User: The target is the Rho-binding antiterminator from Gammaproteobacteria, possibly just one domain of it: MSNILRCDLHDYLEIACLYQYQTTLVLSSGEQYSGVPKTTITKNRDGVKYEVLVVDCEGGQVKEIELLRLKSMHVETPHAKFTDVSFI

The starting binder is this nanobody: QVQLQESGGGSVQAGGSLKLSCAASGRTFSINSMGWFRQAPGQDREFVATILRAGIEFYADSVKGRFTISRDNAKNTGYLQMNSLKPEDTAVYYCAAALRFALGNLPEYAYWGQGTQVTVSS

The two are predicted to dock like this:
């Protein structure tokens, strides 16, 4: 059941990674990151699996963002399959 | 676990239109991608179009602009509207379903219908 609720979220991220979209990501904390999503990675913390989005950010830094912390994604790339996604 | 049944195939002259339907039954809440593939005699089965649960559509270049894929999640039914048909569109059309994100790669689709014949005469 929980995997089904995240299915659309993961699909949008997979498309953004596949087409190398330029994005602005907003976290639930209010933090913002501009960059290109590259892939998702499953990690383990204290026996609990979680997923992160790997993003090549402006300035050359690579950032790992937990999927559960994402609030929204805005796609800057023209002619993209979608432009705005809400994760909450 | 998921069963797929196509309908709507038939014969039409070039330039004509057909609308295919794919009725899904069983564990339909698990379906993410619903796709259409086709196979002409002597050819490999090839990707036509797919649509995600969220409604995002993907098309093979050969059909882009002429075919429109859609789905009605409440009815567990997918559709392929085929316009401006050409003789080279003649094939058996297969509905397929994947439980996870899938685009044009046949092995990603776990469930398949029996196929429906589409014949386009010049």
């Amino acid at each position: 059941m929980s995997n089904i609720l995240r299915c659309d979220l993961h699909d949008y991220l997979e498309i953004a990674c596949l087409y190398q979209y330029q994005t602005t990501l907003v976290l639930s904390s209010g933090e913002q990151y501009s960059g290109v999503p590259k892939t998702t990675i499953t990690k383990n913390r204290d026996g609990v699996k979680y997923e992160v989005l790997v993003v090549d950010c402006e300035g050359g830094q690579v950032k790992e963002i937990e999927l559960l912390r994402l609030k929204s994604m805005h796609v800057e790339t023209p002619h993209a399959k979608f432009t705005d996604v809400s994760f909450i | 676990q998921v069963q797929l049944q196509e309908s709507g195939g038939g014969s039409v002259q070039a330039g004509g239109s057909l609308k295919l339907s794919c009725a899904a039954s069983g564990r339909t809440f698990s379906i993410n991608s619903m796709g259409w593939f086709r196979q002409a005699p002597g050819q490999d089965r090839e990707f036509v179009a797919t649509i995600l649960r969220a409604g995002i559509e993907f098309y093979a270049d050969s059909v882009k602009g002429r075919f429109t894929i859609s789905r009605d999640n409440a009815k567990n039914t997918g559709y392929l509207q085929m316009n401006s048909l050409k003789p080279e569109d003649t094939a058996v059309y297969y509905c397929a379903a994947a439980l996870r994100f899938a685009l044009g790669n046949l092995p990603e689709y776990a469930y398949w219908g029996q196929g429906t014949q589409v014949t386009v005469s010049s």

Which site are we looking at?

Expert: A helical patch of the target made of C7, D11, Y12, E14, I15, L18 and Y19, together with its loop residues K81 and F82. Numbering is sequential along each chain, so nanobody positions follow no antibody scheme. All structures and binding effects here are model predictions, not experimental findings.

User: Are the binder swaps L52A, F58M and F101G harmful or helpful to the complex?

Expert: Harmful, by prediction. They shrink two CDR2 side chains and remove a CDR3 ring. Neither the starting nanobody nor this design settles into a reliable pose, so there are no contacts to explain the drop. The start remains the baseline, the best design so far, on which each new one is built.

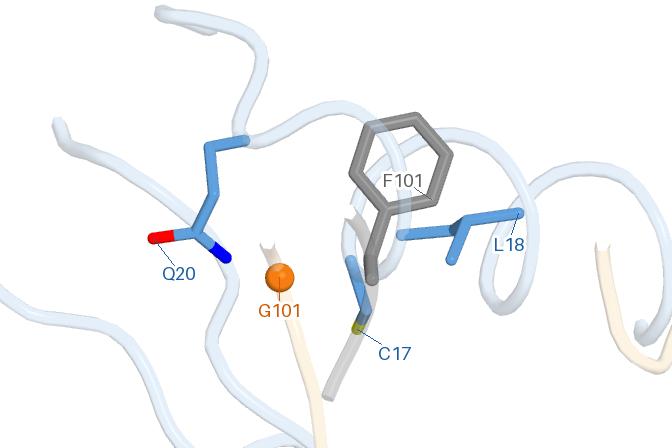
F101G near target C17, L18 and Q20, with the old binder overlaid on the new pose, the old side chain gray, the new orange and target residues blue. These views use one predicted model apiece and draw its polar contacts as dashes; the text goes by what most predictions agree on, which may be fewer bonds.

User: L52S with L103Y: good idea or bad idea for binding?

Expert: Bad idea; predicted binding drops. One leucine in CDR2 and another in CDR3 give way to side chains bearing hydroxyls. The placement is still uncertain, so the cause is unclear, and the baseline stays.

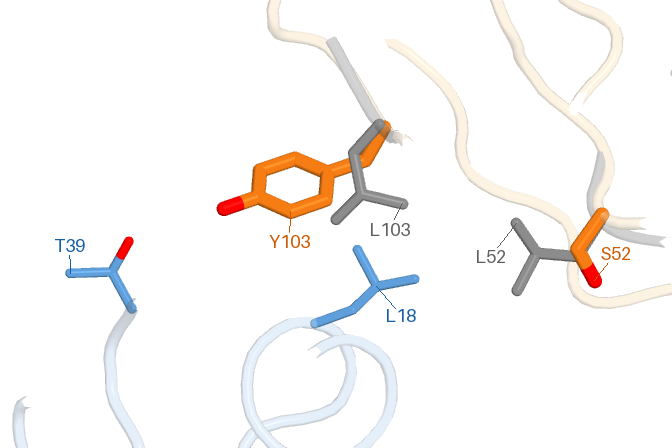
L52S and L103Y with target L18 and T39, the old binder overlaid on the new pose.

User: Does the nanobody bind better with F58M and F101W?

Expert: No, it is predicted to bind worse. Position 58 trades a ring for a flexible chain, and position 101 gets a larger ring. Again no dependable pose emerges to show why, and neither swap is kept.

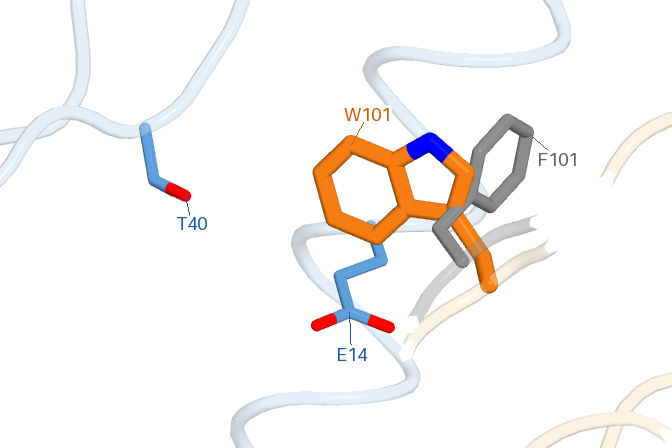
F101W with target E14 and T40, the old binder overlaid on the new pose.

User: Would L52F alone make a stronger or a weaker candidate?

Expert: Weaker, the model suggests. This CDR2 position stays hydrophobic and gains an aromatic ring, but that does not give the nanobody a defined place on the target. L52 stays.

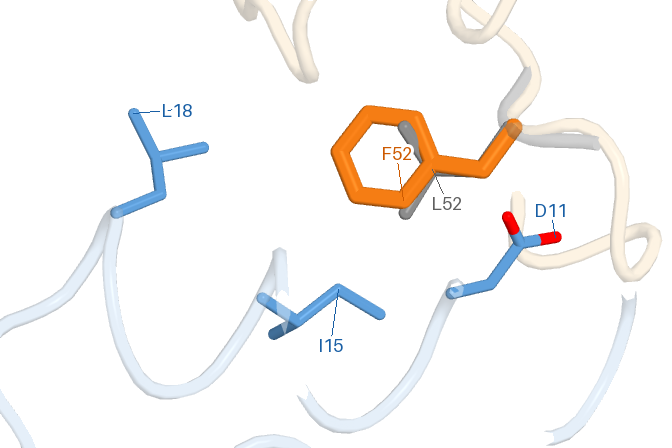
L52F with target D11, I15 and L18, the old binder overlaid on the new pose.

User: In what direction, if any, would A54I move binding?

Expert: Upward, in the prediction, and a credible pose appears. The new I54 in CDR2 rests against the target's D8 and Y12. Isoleucine offers more nonpolar surface than alanine, which plausibly lets it anchor the loop on the tyrosine ring. This design becomes the baseline.

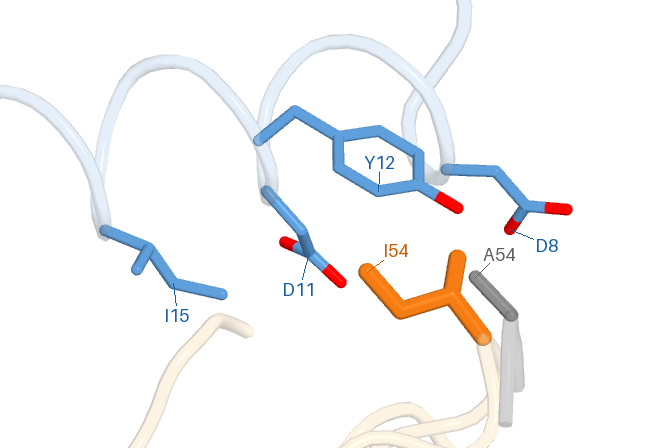
A54I with target D8, D11, Y12 and I15.

User: Do F29S, I54A and L106E hurt or help?

Expert: They are predicted to hurt, and the pose becomes uncertain again. The binder's F29 in CDR1 and L106 in CDR3 have no consistent target contact in the baseline, whereas I54 lies against D8 and Y12. Undoing the isoleucine is the likeliest cause, though the other swaps may contribute. The baseline holds.

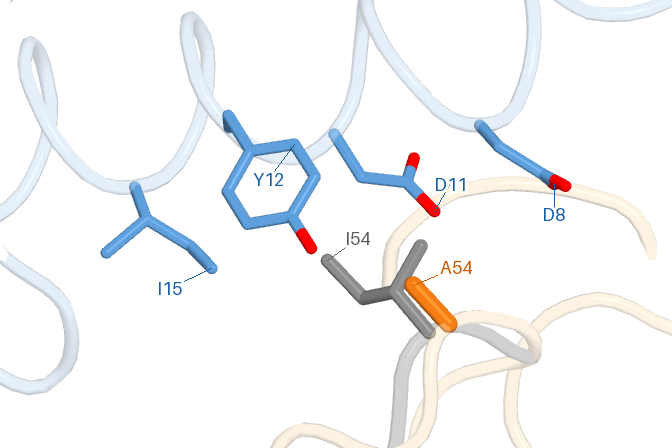
I54A with target D8, D11, Y12 and I15.

User: Is pairing L52R with F101L a good idea?

Expert: A bad one; modelled binding falls sharply. In the baseline, L52 only grazes the target's D11 and I15, while F101 lies across D11, E14 and I15. The design has no reliable pose. Leucine may cover that helix surface less well than a ring, and arginine may sit poorly beside nonpolar I15. Both are discarded.

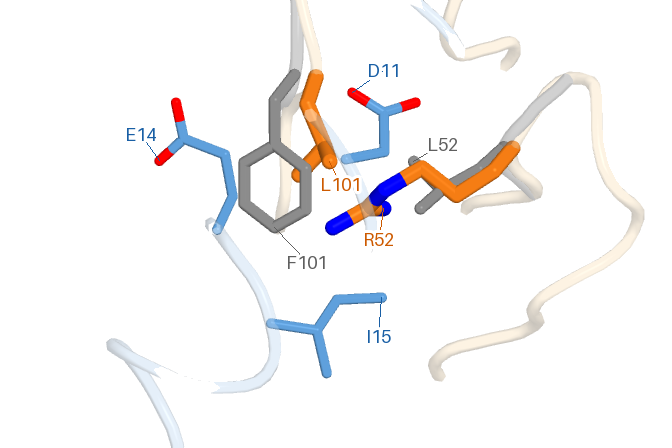
F101L and L52R with target D11, E14 and I15, the variant overlaid on the earlier pose.

User: Does binding improve with L52A and R53M?

Expert: No, it is computed to be much worse, with no settled pose. The baseline's R53, in CDR2, forms a salt bridge with the target's D8, which uncharged methionine cannot replace. Alanine also shortens the reach of position 52 toward D11 and I15. Either loss could matter, and the baseline is unchanged.

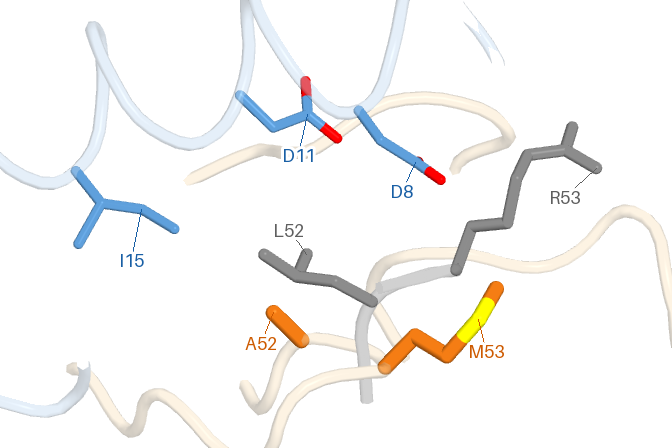
L52A and R53M with target D8, D11 and I15.

User: With I54 now in place, is L52F a stronger or a weaker candidate?

Expert: Much weaker, it seems from the model. Leucine's light touch on the target's D11 and I15 gives way to an undefined pose. Perhaps the ring cannot be accommodated among these particular neighbors, but the contacts do not settle it. L52 stays in the baseline.

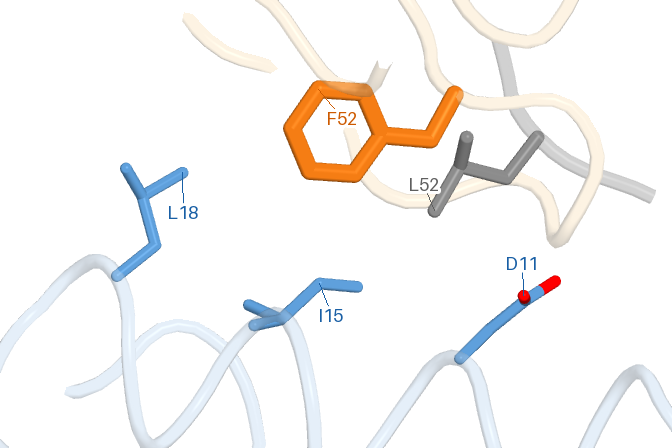
L52F with target D11, I15 and L18.

User: Which way would N32K, E57Y and F101R move binding?

Expert: Steeply downward, by prediction. In the baseline, N32 in CDR1 hydrogen-bonds to the target's D11, E57 in CDR2 makes a backbone hydrogen bond to K81, and F101 covers D11, E14 and I15. The design loses that pose. Added positive charge might seem suited to the acidic residues, but here it comes at the cost of the ring over I15. No single swap can be blamed, and none is kept.

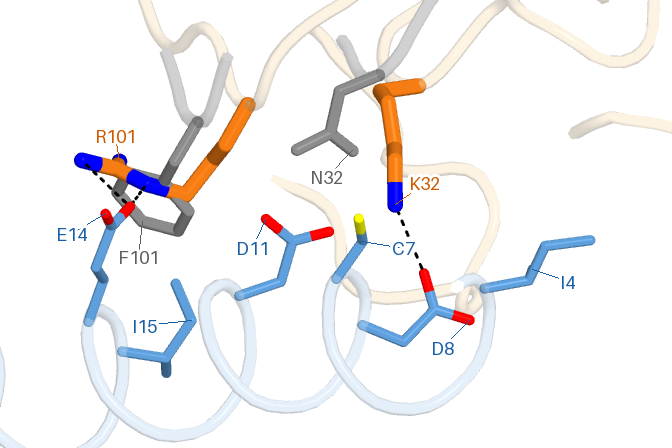
F101R and N32K with target I4, C7, D8, D11, E14 and I15.

User: Are L52S, I54Y and F101S harmful or helpful?

Expert: Very harmful, as modelled, leaving no trustworthy pose. Serines replace two hydrophobic side chains near the target's I15, and a longer tyrosine replaces the isoleucine against D8 and Y12. Much of the nonpolar fit probably disappears at once. The baseline stands.

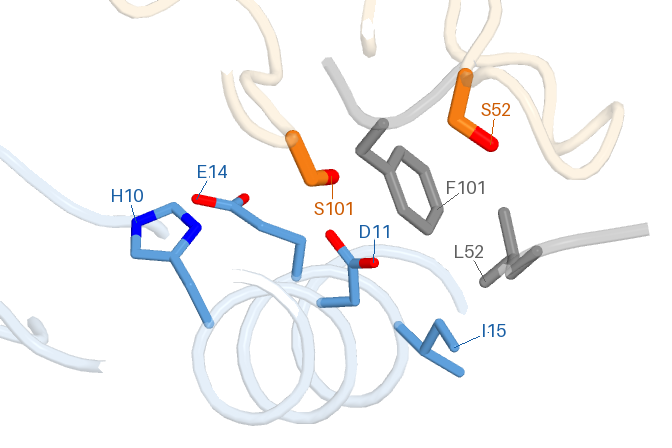
F101S and L52S with target H10, D11, E14 and I15.

User: N32R, I56T and F101H: good or bad for binding?

Expert: Bad; predicted affinity drops a long way and the pose is lost. The baseline's I56, in CDR2, nestles against the target's Y12, I15 and K81. Threonine there and histidine at 101 are both more polar, and so may suit I15 less well. Arginine also replaces the asparagine bonded to D11. None carries forward.

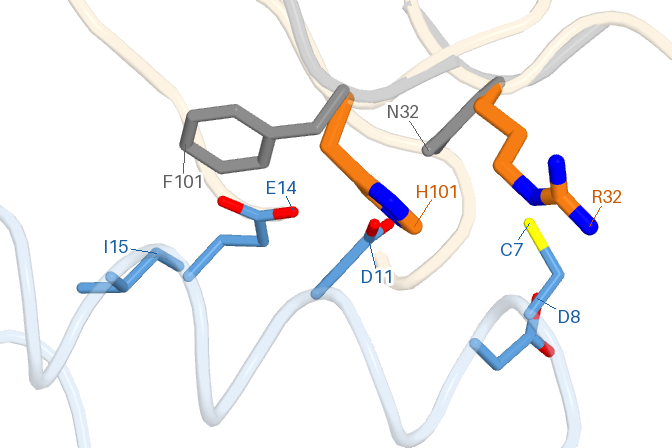
F101H and N32R with target C7, D8, D11, E14 and I15, the variant overlaid on the earlier pose.

User: Does the nanobody bind better with E57D and L106A?

Expert: Yes, better, according to the model. D57 keeps the backbone hydrogen bond that E57 makes to the target's K81, which is reasonable for a bond through the main chain. Position 106 has no lasting target contact before or after. The contacts therefore do not explain the gain or say which swap provides it. Both enter the baseline.

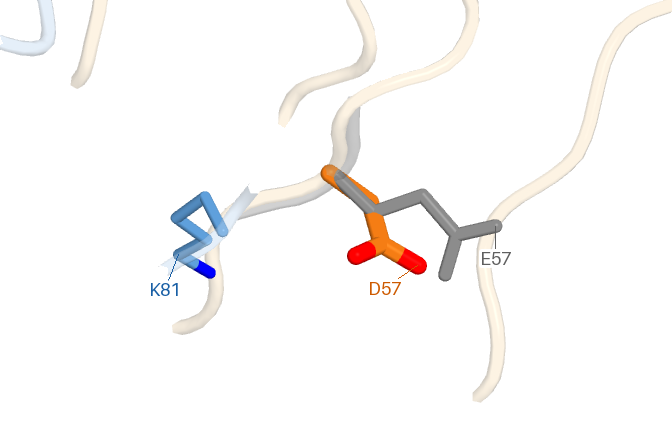
E57D with target K81.

User: Would L52P, R53E and F101S make a stronger or a weaker candidate?

Expert: A far weaker one, in the prediction, without a defined pose. R53 only brushes the target's D8 in the current baseline, but glutamate would bring like charges together there. Proline may distort CDR2 near D11 and I15, and serine removes the ring lying on D11, E14 and I15. All three are dropped.

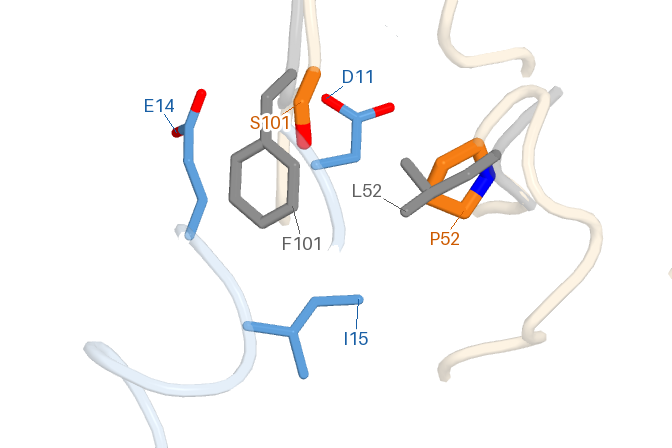
F101S and L52P with target D11, E14 and I15, the variant overlaid on the earlier pose.

User: Where would N32H, I54G and A102G take binding?

Expert: Far downward, the model indicates, and the placement becomes unreliable. The swaps replace N32, which bonds to the target's D11, and strip away the I54 side chain from D8 and Y12. A102 has no regular target contact, though two new glycines could loosen CDR2 and CDR3. The result fits an anchoring role for I54 without isolating it. The baseline stays.

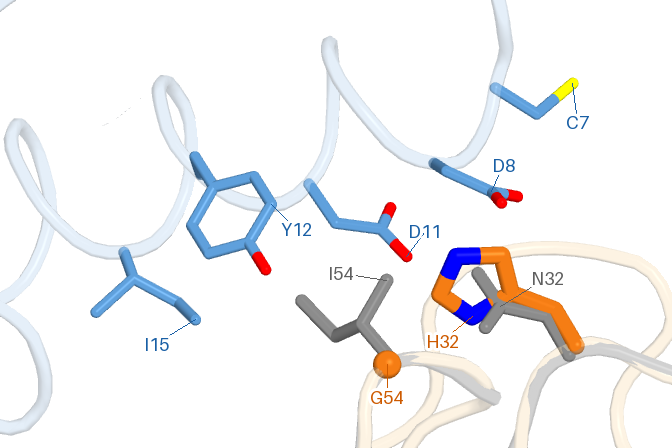
I54G and N32H with target C7, D8, D11, Y12 and I15, the variant overlaid on the earlier pose.

User: Do N32K, L52F and F58E harm or help the complex?

Expert: They are predicted to help greatly. Position 32 exchanges its hydrogen bond to the target's D11 for a salt bridge to E14. F52 sits against I15 and L18, where leucine only skimmed D11 and I15. E58 gives up phenylalanine's packing on I15, Y19 and K81 for a hydrogen bond to Y19 and a salt bridge to K81. Elsewhere, the binder's R53 gains a salt bridge to D11, I54 adds packing on D11 and I15, and I56 leaves Y12.

L52F alone lowers predicted binding in both earlier backgrounds, so context matters. Removing the ring at 58 may free room on I15 for one at 52, but no swap can take the credit alone. All three join the baseline.

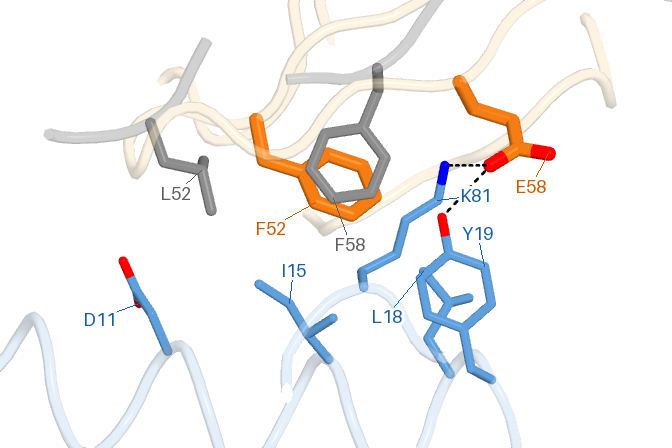
F58E and L52F with target D11, I15, L18, Y19 and K81.

User: K32H: good idea or bad idea?

Expert: Bad idea; computed binding drops. K32 forms a salt bridge with the target's E14, while H32 keeps no stable target contact. Histidine is shorter and mostly uncharged at neutral pH, so it probably lacks both the reach and the charge. K32 stays.

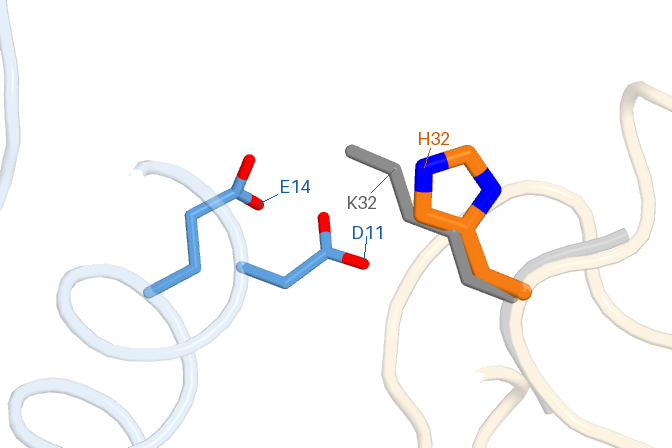
K32H with target D11 and E14.

User: Which design is best overall?

Expert: The one carrying N32K, L52F, A54I, E57D, F58E and L106A. It has a confidently modelled interface and is predicted to bind far better than the start.

Its sequence is: QVQLQESGGGSVQAGGSLKLSCAASGRTFSIKSMGWFRQAPGQDREFVATIFRIGIDEYADSVKGRFTISRDNAKNTGYLQMNSLKPEDTAVYYCAAALRFALGNAPEYAYWGQGTQVTVSS

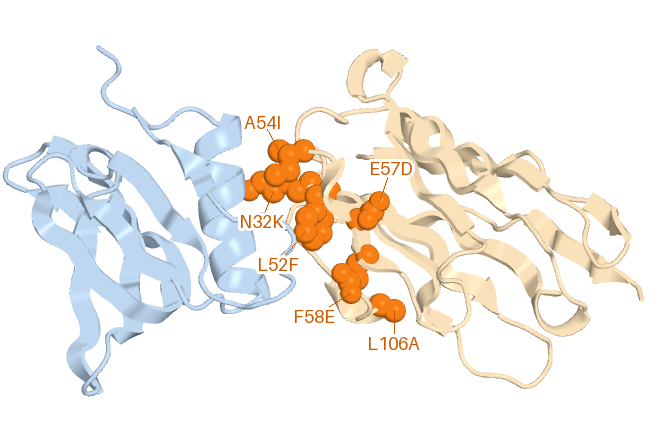
The whole final complex, with the target pale blue, the binder pale orange and side chains that differ from the start as orange spheres.

User: What does this target want from a binder?

Expert: The predictions favor hydrophobic cover around the target's I15, supplied largely by CDR2. The binder's I54 lies on D11, Y12 and I15, F52 on I15 and L18, and I56 on I15, K81 and F82. From CDR3, F101 covers D11, E14 and I15, and L103 meets L18 and Y19.

Around that core, they favor complementary charges: long, positive side chains at 32 and 53 for the target's E14 and D11, and glutamate at 58 for K81 and Y19. D57 adds a backbone hydrogen bond to K81. Single swaps most directly support isoleucine over alanine at 54 and lysine over histidine at 32.

They argue against shrinking I54, removing the positive charge at 53, making the core more polar or replacing F101, although that evidence comes mostly from combined swaps. They also disfavor phenylalanine at 52 as a lone change; it is favored here only in the design that also has K32 and E58.